# Building a nanobody interface on a DUF4143 domain-containing protein

The target was a DUF4143 domain-containing protein from a Flavobacteriaceae bacterium, possibly just one domain of it. The binder was a nanobody, which meets its target mainly through three loops, CDR1 to CDR3. Structures and binding effects alike were computed by a model, not measured, so whether any of these designs binds is unknown.

Target sequence: MVHYNDTYGYKVDAIVQKRNGDYAAFEIKLGVGYIEEAAANLKKFAANIDLEKMESPKSLNIITGTGMSYSRPDGINVISLASLGV

Starting binder: QVQLVESGGGLVQAGGSLRLSCAASGFTFSIHIMAWYRQAPGKEREWVAAISVDGLRTKYADSVKGRFTISRDNAKNTVYLQMNSLKPEDTAVYYCYVKNGRPYWGQGTQVTVSA

Predicted structure:
């Protein structure tokens, strides 16, 4: 698992980067009860990306162990590991 | 696909104002830094302003500081450029910009400032 820092030291649990330079940022929580905390952390990360670098992620994602996968109204995805095996 | 559509350009006298809009689609607008660039005839495209994803942090080229204001409305997937105290040297095609792995540009909107 790789932690990513921007210029202001904000961290996310993981970054997955494609060959073309696109990347996705992730927060990883065991239970659905932590989704709002994870979303707040992802929003802080995104809001503090260095404007001179202009490197916004393709997506902001929360991985949960349980519950359902869905897209939040704020643009953050929730990805349940339990639903990936279906 | 990523689409950026600028509007609001036109002809205005020096000292006047214009407000540019850029409607965005094909990507998650609310998590992307947005910017405006401009290109005068015969010149290189130059950066004008950038805005953070939540709209709370902005940066401007020195040539437009104090006169131009970038803003965004994430509910409408729209970024704006308010241009006040316009000068003839502001005459250019203005482009909305996002970097989403690679650069994407709108078609541009012409701003012409007459003396």
């Amino acid at each position: 698992m790789v932690h990513y820092n921007d210029t202001y030291g904000y961290k996310v649990d993981a970054i997955v980067q494609k060959r073309n330079g696109d990347y996705a940022a992730f927060e990883i929580k065991l239970g659905v009860g932590y989704i709002e905390e994870a979303a707040a952390n992802l929003k802080k990360f995104a809001a503090n990306i260095d404007l001179e670098k202009m490197e916004s992620p393709k997506s902001l994602n929360i991985i949960t162990g349980t519950g359902m996968s869905y897209s939040r109204p704020d643009g953050i995805n929730v990805i349940s590991l339990a639903s990936l095996g279906v | 696909q990523v689409q950026l559509v600028e509007s609001g350009g036109g002809l205005v006298q020096a000292g006047g104002s214009l407000r540019l809009s850029c409607a965005a689609s094909g990507f998650t607008f609310s998590i992307h830094i947005m910017a405006w660039y401009r290109q005068a005839p015969g010149k290189e495209r130059e950066w004008v302003a950038a805005i953070s994803v939540d709209g709370l942090r902005t940066k401007y080229a020195d040539s437009v500081k104090g006169r131009f204001t970038i803003s965004r409305d994430n509910a409408k997937n729209t970024v704006y450029l308010q241009m006040n105290s316009l000068k003839p040297e502001d005459t250019a095609v203005y482009y909305c910009y996002v970097k989403n792995g690679r650069p994407y540009w709108g078609q541009g909107t012409q701003v012409t400032v007459s003396a």

Residues are numbered sequentially along each chain, not by an antibody scheme. The model could not place the starting design reliably on the target, so its contacts cannot be described. Each step below altered the baseline, the best design so far, and its replacements were kept only if predicted binding improved.

## Step 1: H32->Y/Y97->R/G101->K

After H32->Y in CDR1 and Y97->R/G101->K in CDR3, the binder was predicted to bind tighter, and all three replacements entered the baseline. A usable pose now appeared. Binder Y32 lay against target S56, and its side chain hydrogen-bonded to the backbone of K58. R97 formed a salt bridge with target E55, and K101 rested on G21 and D22. The positive charge of R97 plausibly suited acidic E55, but the three replacements' shares cannot be separated.

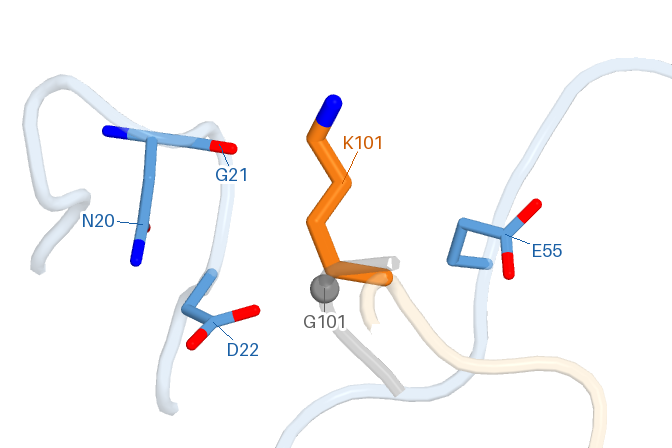
Close-up of G101->K near target residues G21, D22 and E55, with the old side chain in gray, the new one in orange and the target in blue. Dashes in these pictures mark polar contacts in a single prediction; the description keeps to bonds found in a majority of the models.

## Step 2: I31->N/Y32->R

Computationally, the binder carrying I31->N/Y32->R, both in CDR1, bound far less favorably than the baseline, which stayed unchanged. In the baseline, I31 packed against target L60 and G75, while Y32 contacted S56 and K58. The variant had no dependable pose, so its own contacts are unknown. One plausible reason is that polar asparagine was a poorer partner than isoleucine for greasy L60.

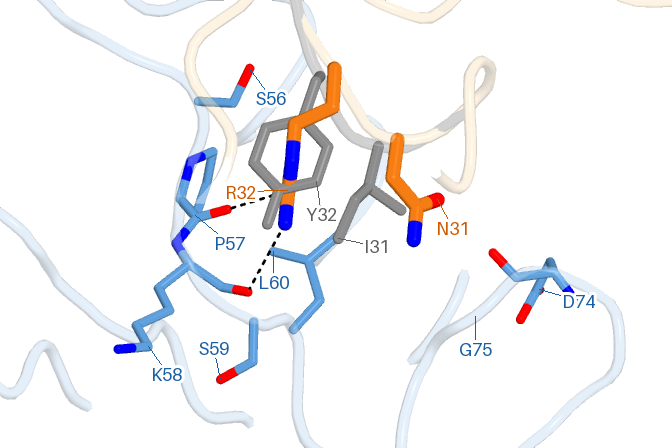
Close-up of Y32->R/I31->N with target residues S56, K58, L60 and G75.

## Step 3: N100->S/K101->Y

The binder with N100->S/K101->Y, neighbors in CDR3, was predicted to bind the target more avidly than the baseline, and it became the new one. S100 kept the hydrogen bond from the binder's backbone to target E55 that N100 had made. Y101 still packed on G21 but no longer on D22. These contacts do not explain the gain.

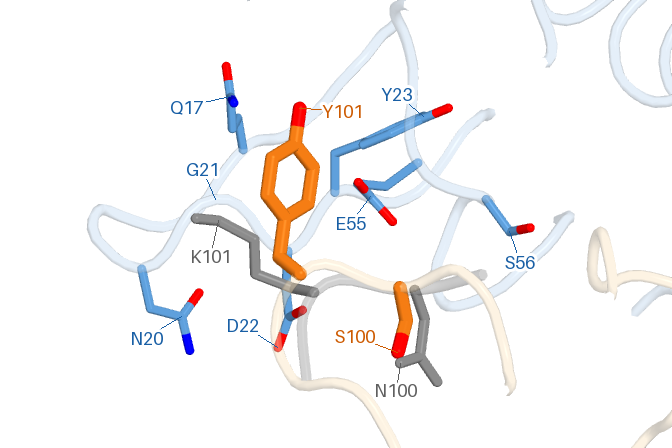
Close-up of K101->Y/N100->S with target residues G21, D22 and E55.

## Step 4: S100->T/Y101->L

Change: S100->T/Y101->L, at the same two CDR3 positions. Predicted effect on the binder's hold on the target: tighter, so both were carried forward. L101 packed across G21, D22, Y23 and E55, where Y101 had met only G21. T100 lost the backbone hydrogen bond to E55 and made only light contact with D22, E55 and S56. Nearby, the K99 side chain gained a hydrogen bond to the backbone of L51, and R102's backbone gained one to D22. S30 lost its bond to the backbone of D74, and K99's backbone lost one to S56, though it still paired with that residue's backbone. Leucine's broader contact may have contributed.

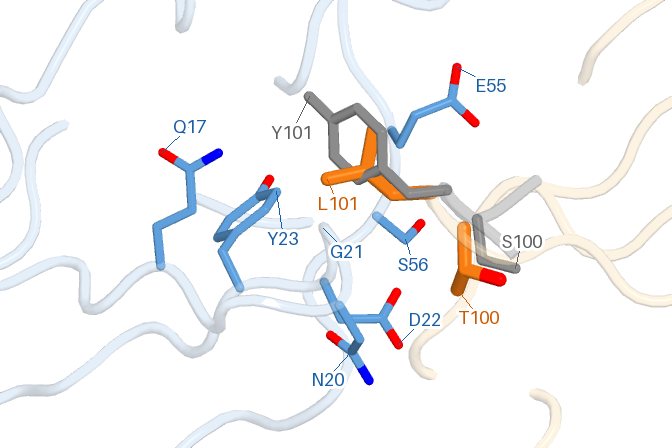
Close-up of Y101->L/S100->T with target residues G21, D22, Y23 and E55.

## Step 5: A50->F/R97->S/K99->G

The interface after A50->F in CDR2 and R97->S/K99->G in CDR3 was predicted to be far less stable, and the baseline stood. There, A50 only grazed target L51, but R97 and K99 both formed salt bridges with E55. K99's side chain also hydrogen-bonded to the backbones of L51 and M54, while its backbone paired with that of S56. The variant could not be placed with confidence. Removing both positive charges opposite E55 is a likely cause, though A50->F may have added to the harm.

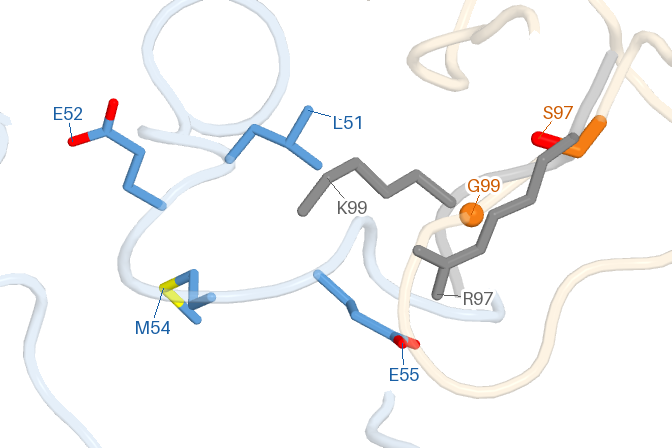
Close-up of K99->G/R97->S with target residues L51, M54 and E55.

## Step 6: Y32->T/R97->I

With Y32->T in CDR1 and R97->I in CDR3, binding was expected to decrease sharply relative to the baseline, which was retained. T32 kept only a slight touch on S56 and lost the contacts with K58. I97 had no steady target contact in place of the salt bridge with E55. I31 newly packed on S59 and K99's backbone bonded to S56, but L101's packing on D22 and R102's backbone bond to D22 disappeared. Uncharged isoleucine cannot pair with E55, which probably hurt.

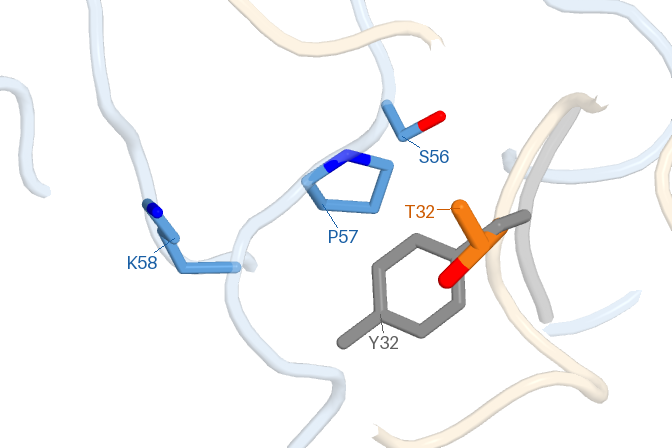
Close-up of Y32->T with target residues S56, P57 and K58.

## Step 7: Y32->R/K99->R/T100->P

After Y32->R in CDR1 and K99->R/T100->P in CDR3, the binder was predicted to bind much more loosely, so the baseline did not move. No trustworthy pose emerged. The replacements put at risk Y32's contacts with S56 and K58, K99's network around L51, M54, E55 and S56, and T100's light touches. Arginine keeps lysine's positive charge, so the loss of Y32's aromatic ring may matter more here, but the step cannot settle it.

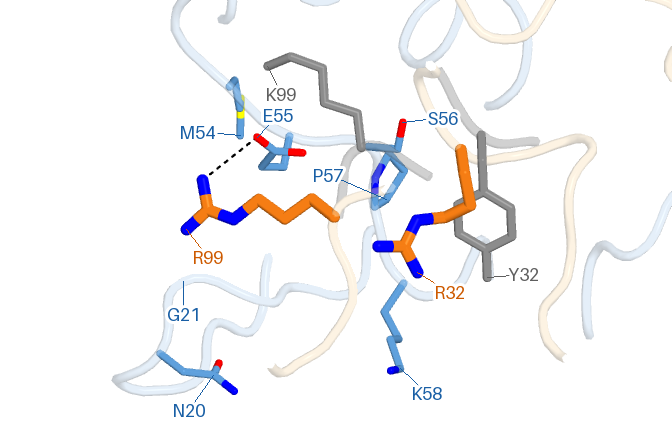
Close-up of K99->R/Y32->R with target residues M54, E55, S56 and K58.

## Step 8: K99->P/T100->N/L101->Y

Computationally, the binder carrying K99->P/T100->N/L101->Y, three consecutive CDR3 residues, bound far less favorably than the baseline, and none was kept. K99's salt bridge and hydrogen bonds, and L101's packing on G21, D22, Y23 and E55, could not be traced in the variant, whose pose was unreliable. N100 and Y101 had each featured in an earlier baseline, so uncharged proline in place of K99 is the stronger suspect, though not an isolated one.

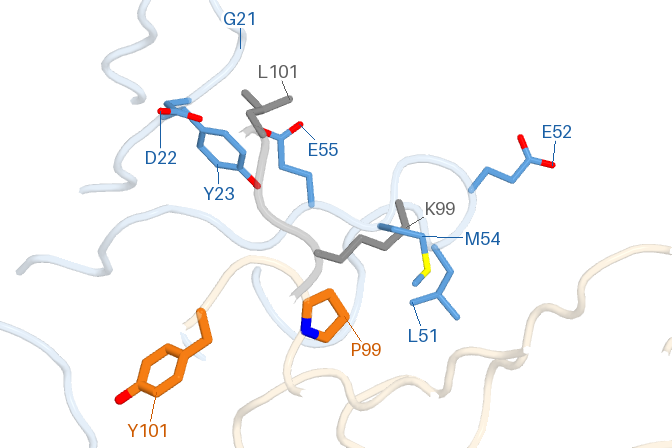
Close-up of K99->P/L101->Y with target residues G21, D22, L51, M54 and E55.

## Step 9: R57->H/T100->G/Y104->T

The binder with R57->H in CDR2 and T100->G/Y104->T in CDR3 was predicted to bind the target far less avidly than the baseline, which remained in place. R57's side chain had hydrogen-bonded to the backbones of A47 and I49 while packing on N48 and L51. Y104 had hydrogen-bonded to target K58, and T100 had made only light contact. With no firm pose for the variant, the losses are presumed. Histidine is shorter than arginine and may not have spanned the same contacts.

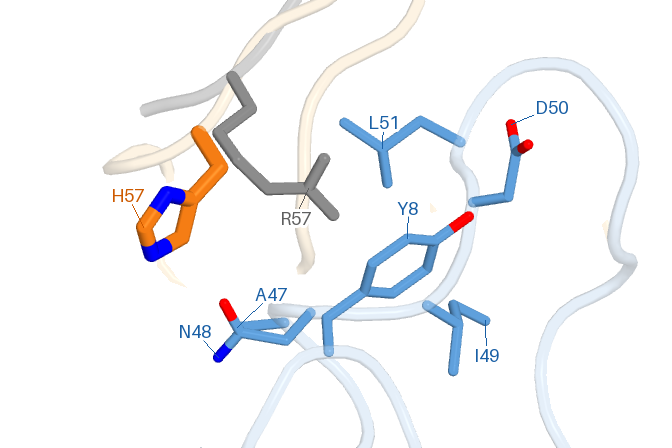
Close-up of R57->H with target residues A47, N48, I49 and L51.

## Step 10: I51->T/S52->Y/L101->I

Change: I51->T/S52->Y in CDR2 and L101->I in CDR3. Predicted effect on the binder's hold on the target: much looser, leaving the baseline as it was. I51 had brushed L51, and S52 had brushed A47 and L51; only L101 had packed broadly. The variant's placement was uncertain. Tyrosine is far bulkier than serine and may have crowded the CDR2 contact.

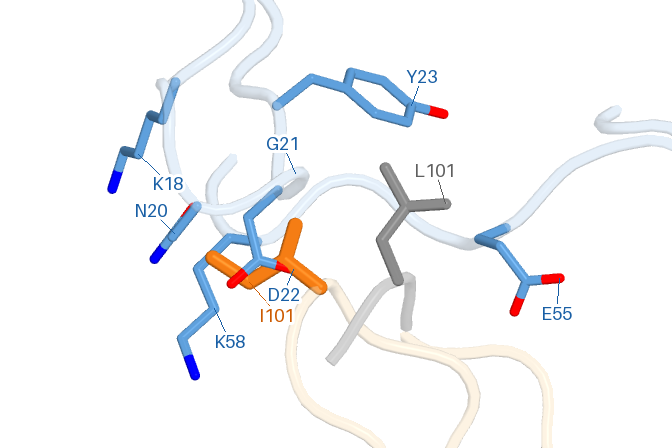
Close-up of L101->I, laid onto the earlier design's pose, with target residues G21, D22, Y23 and E55.

## Step 11: D54->I/K99->N

The interface after D54->I in CDR2 and K99->N in CDR3 was predicted to be far less stable, and the baseline held. D54 had only touched A47, whereas K99 had bridged to E55 and bonded with L51, M54 and S56. The model gave no credible pose for the variant. Neutral asparagine cannot replace lysine's salt bridge, a plausible though unisolated cause.

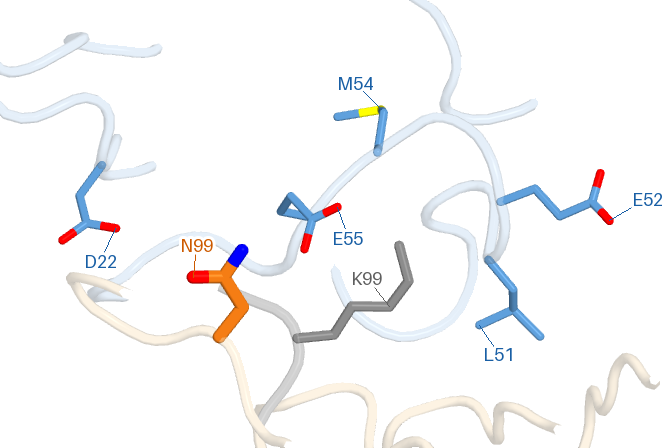
Close-up of K99->N, laid onto the earlier design's pose, with target residues L51, M54 and E55.

## Step 12: R102->K/Y104->F

With R102->K/Y104->F, both in CDR3, binding was expected to stay about level with the baseline, so neither was carried forward. K102 kept the backbone hydrogen bond to D22. F104 lost Y104's hydrogen bond to K58 and merely grazed that residue, while L101's backbone gained a bond to D22. Because the contact at 102 came from the backbone, changing its side chain may have mattered little.

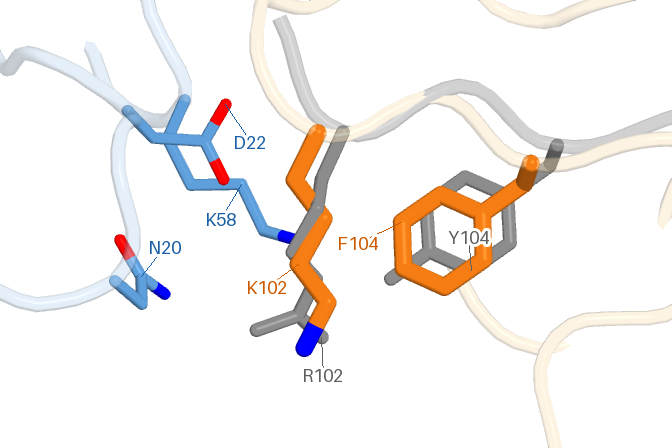
Close-up of R102->K/Y104->F with target residues D22 and K58.

## Step 13: T100->D/L101->G

After T100->D/L101->G in CDR3, the binder was predicted to bind much more loosely, and the baseline was kept. D100 gained a salt bridge with target K58, and K99 packed on E55. G101, however, only skimmed D22, Y32 no longer packed on K58, and R102's backbone bond to D22 was gone. Glycine has no side chain to replace leucine's packing, which the new salt bridge apparently did not offset.

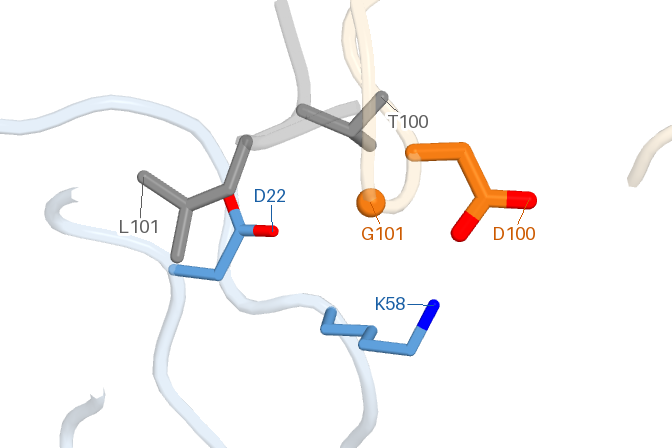
Close-up of L101->G/T100->D, with the old binder laid onto the new pose, and target residues D22 and K58.

## Step 14: I51->V/T100->I

Computationally, the binder carrying I51->V in CDR2 and T100->I in CDR3 bound far less favorably than the baseline, which again stayed. Both original residues made only light contacts, I51 with L51 and T100 with D22, E55 and S56. The variant lacked a convincing pose, and the known contacts do not account for so large a drop.

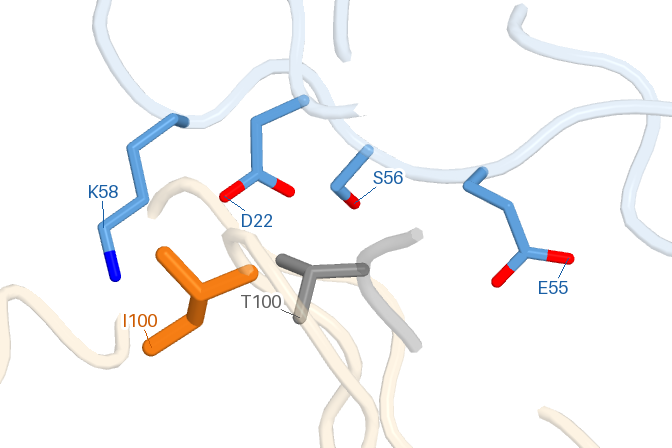
Close-up of T100->I, laid onto the earlier design's pose, with target residues D22, E55 and S56.

## Step 15: Y32->A/S52->Y

The binder with Y32->A in CDR1 and S52->Y in CDR2 was predicted to bind the target far less avidly than the baseline, and both were dropped. Y32 had packed on S56 and K58 and hydrogen-bonded to K58's backbone; S52 had only lightly met A47 and L51. The variant's pose was not reliable. Alanine offers neither tyrosine's ring nor its hydroxyl, a likely part of the loss.

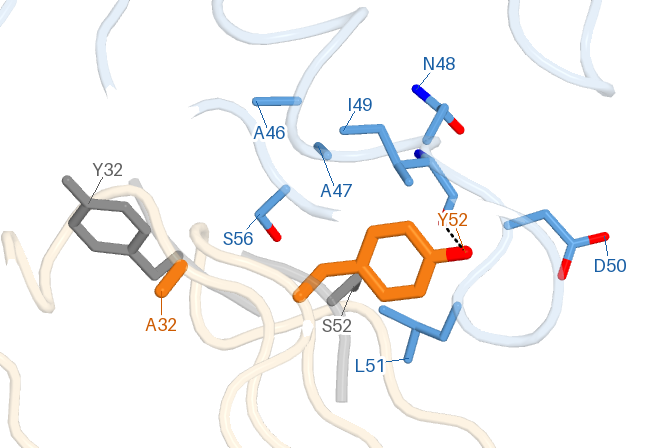
Close-up of S52->Y/Y32->A with target residues A47, L51 and S56.

## Step 16: T28->I/K99->G/L101->G

Change: T28->I in CDR1 and K99->G/L101->G in CDR3. Predicted effect on the binder's hold on the target: much looser, with the baseline unchanged. I28 packed on G75, and I33, A35 and R97 shifted onto M54. G99 kept only the backbone pairing with S56, G101 made faint contacts, and both R97's salt bridge with E55 and R102's backbone bond to D22 vanished. Two glycines removed two contacting side chains, probably more than the new packing repaid.

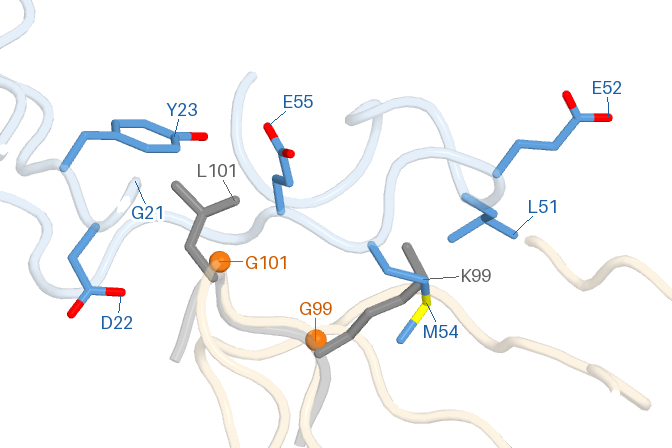
Close-up of K99->G/L101->G with target residues G21, D22, L51, M54 and E55.

## Step 17: Y32->F/R97->A/K99->S

The interface after Y32->F in CDR1 and R97->A/K99->S in CDR3 was predicted to be far less stable, so the baseline survived. F32 still packed on S56 and K58 but lost the hydrogen bond to K58's backbone. A97 reached nothing steadily. S99 kept bonds to the backbones of M54 and S56 but not the salt bridge with E55, and R102's backbone bond to D22 was lost. The missing positive charges opposite E55 offer the simplest explanation.

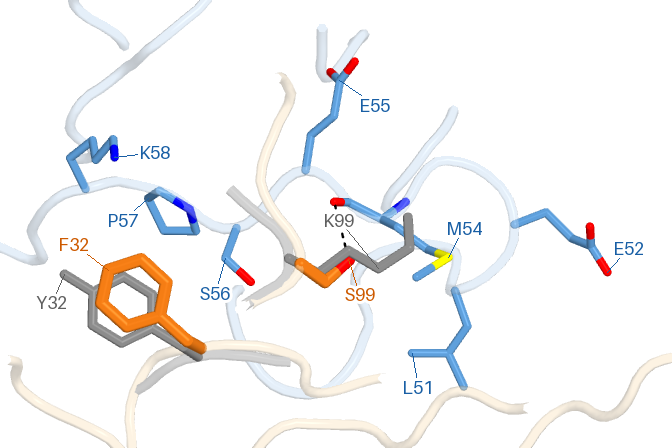
Close-up of K99->S/Y32->F with target residues M54, E55, S56 and K58.

## The final design

The best design was the baseline set in step 4, with Y32, R97, T100 and L101 in place of the starting residues. It was predicted to bind far better than the start, through an interface modelled with moderate confidence.

Final binder: QVQLVESGGGLVQAGGSLRLSCAASGFTFSIYIMAWYRQAPGKEREWVAAISVDGLRTKYADSVKGRFTISRDNAKNTVYLQMNSLKPEDTAVYYCRVKTLRPYWGQGTQVTVSA

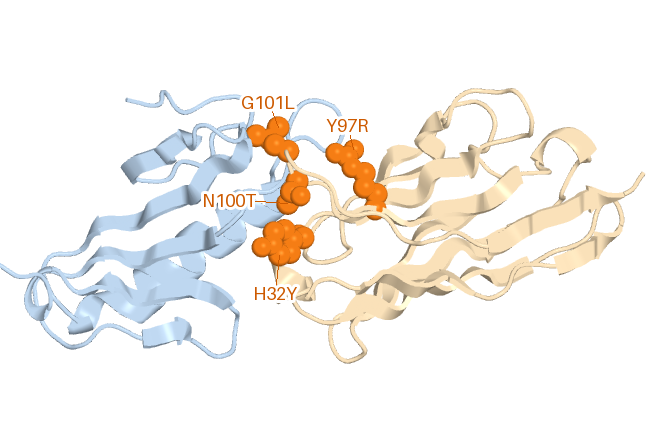
The whole final complex, with the target in pale blue, the binder in pale orange and the side chains that differ from the start as orange spheres.

## What this target wants from a binder

The predictions favor positive charge facing target E55. R97 and K99 both met it, and every set that replaced either one fared far worse. Even K99->R appeared in a losing set, so lysine is the safer choice, although no step tested either position alone.

At 32, they favor tyrosine, which combines a ring over S56 and K58 with a hydrogen bond to K58's backbone. Arginine, threonine, alanine and phenylalanine all appeared in losing sets. At 101, leucine spread across G21, D22, Y23 and E55. Lysine and tyrosine served in earlier baselines, while glycine looked poor in both of its sets. Position 100 accepted asparagine, serine and threonine in successive baselines, so its demands are less clear.

Elsewhere, I31 offered a greasy side chain to L60, and R57 a long, polar one to the stretch from A47 to L51; each was changed only once, in a losing set. I33, V53 and K59 also made contacts, K59 through a salt bridge with E52, but were never varied. R102 worked through its backbone, and lysine there, paired with Y104->F, left predicted binding about level.

The predictions caution against trading away the charges at 97 and 99, stripping 101 to glycine, or placing bulky tyrosine at 52. Since every step combined replacements, these remain leads to be tested one at a time.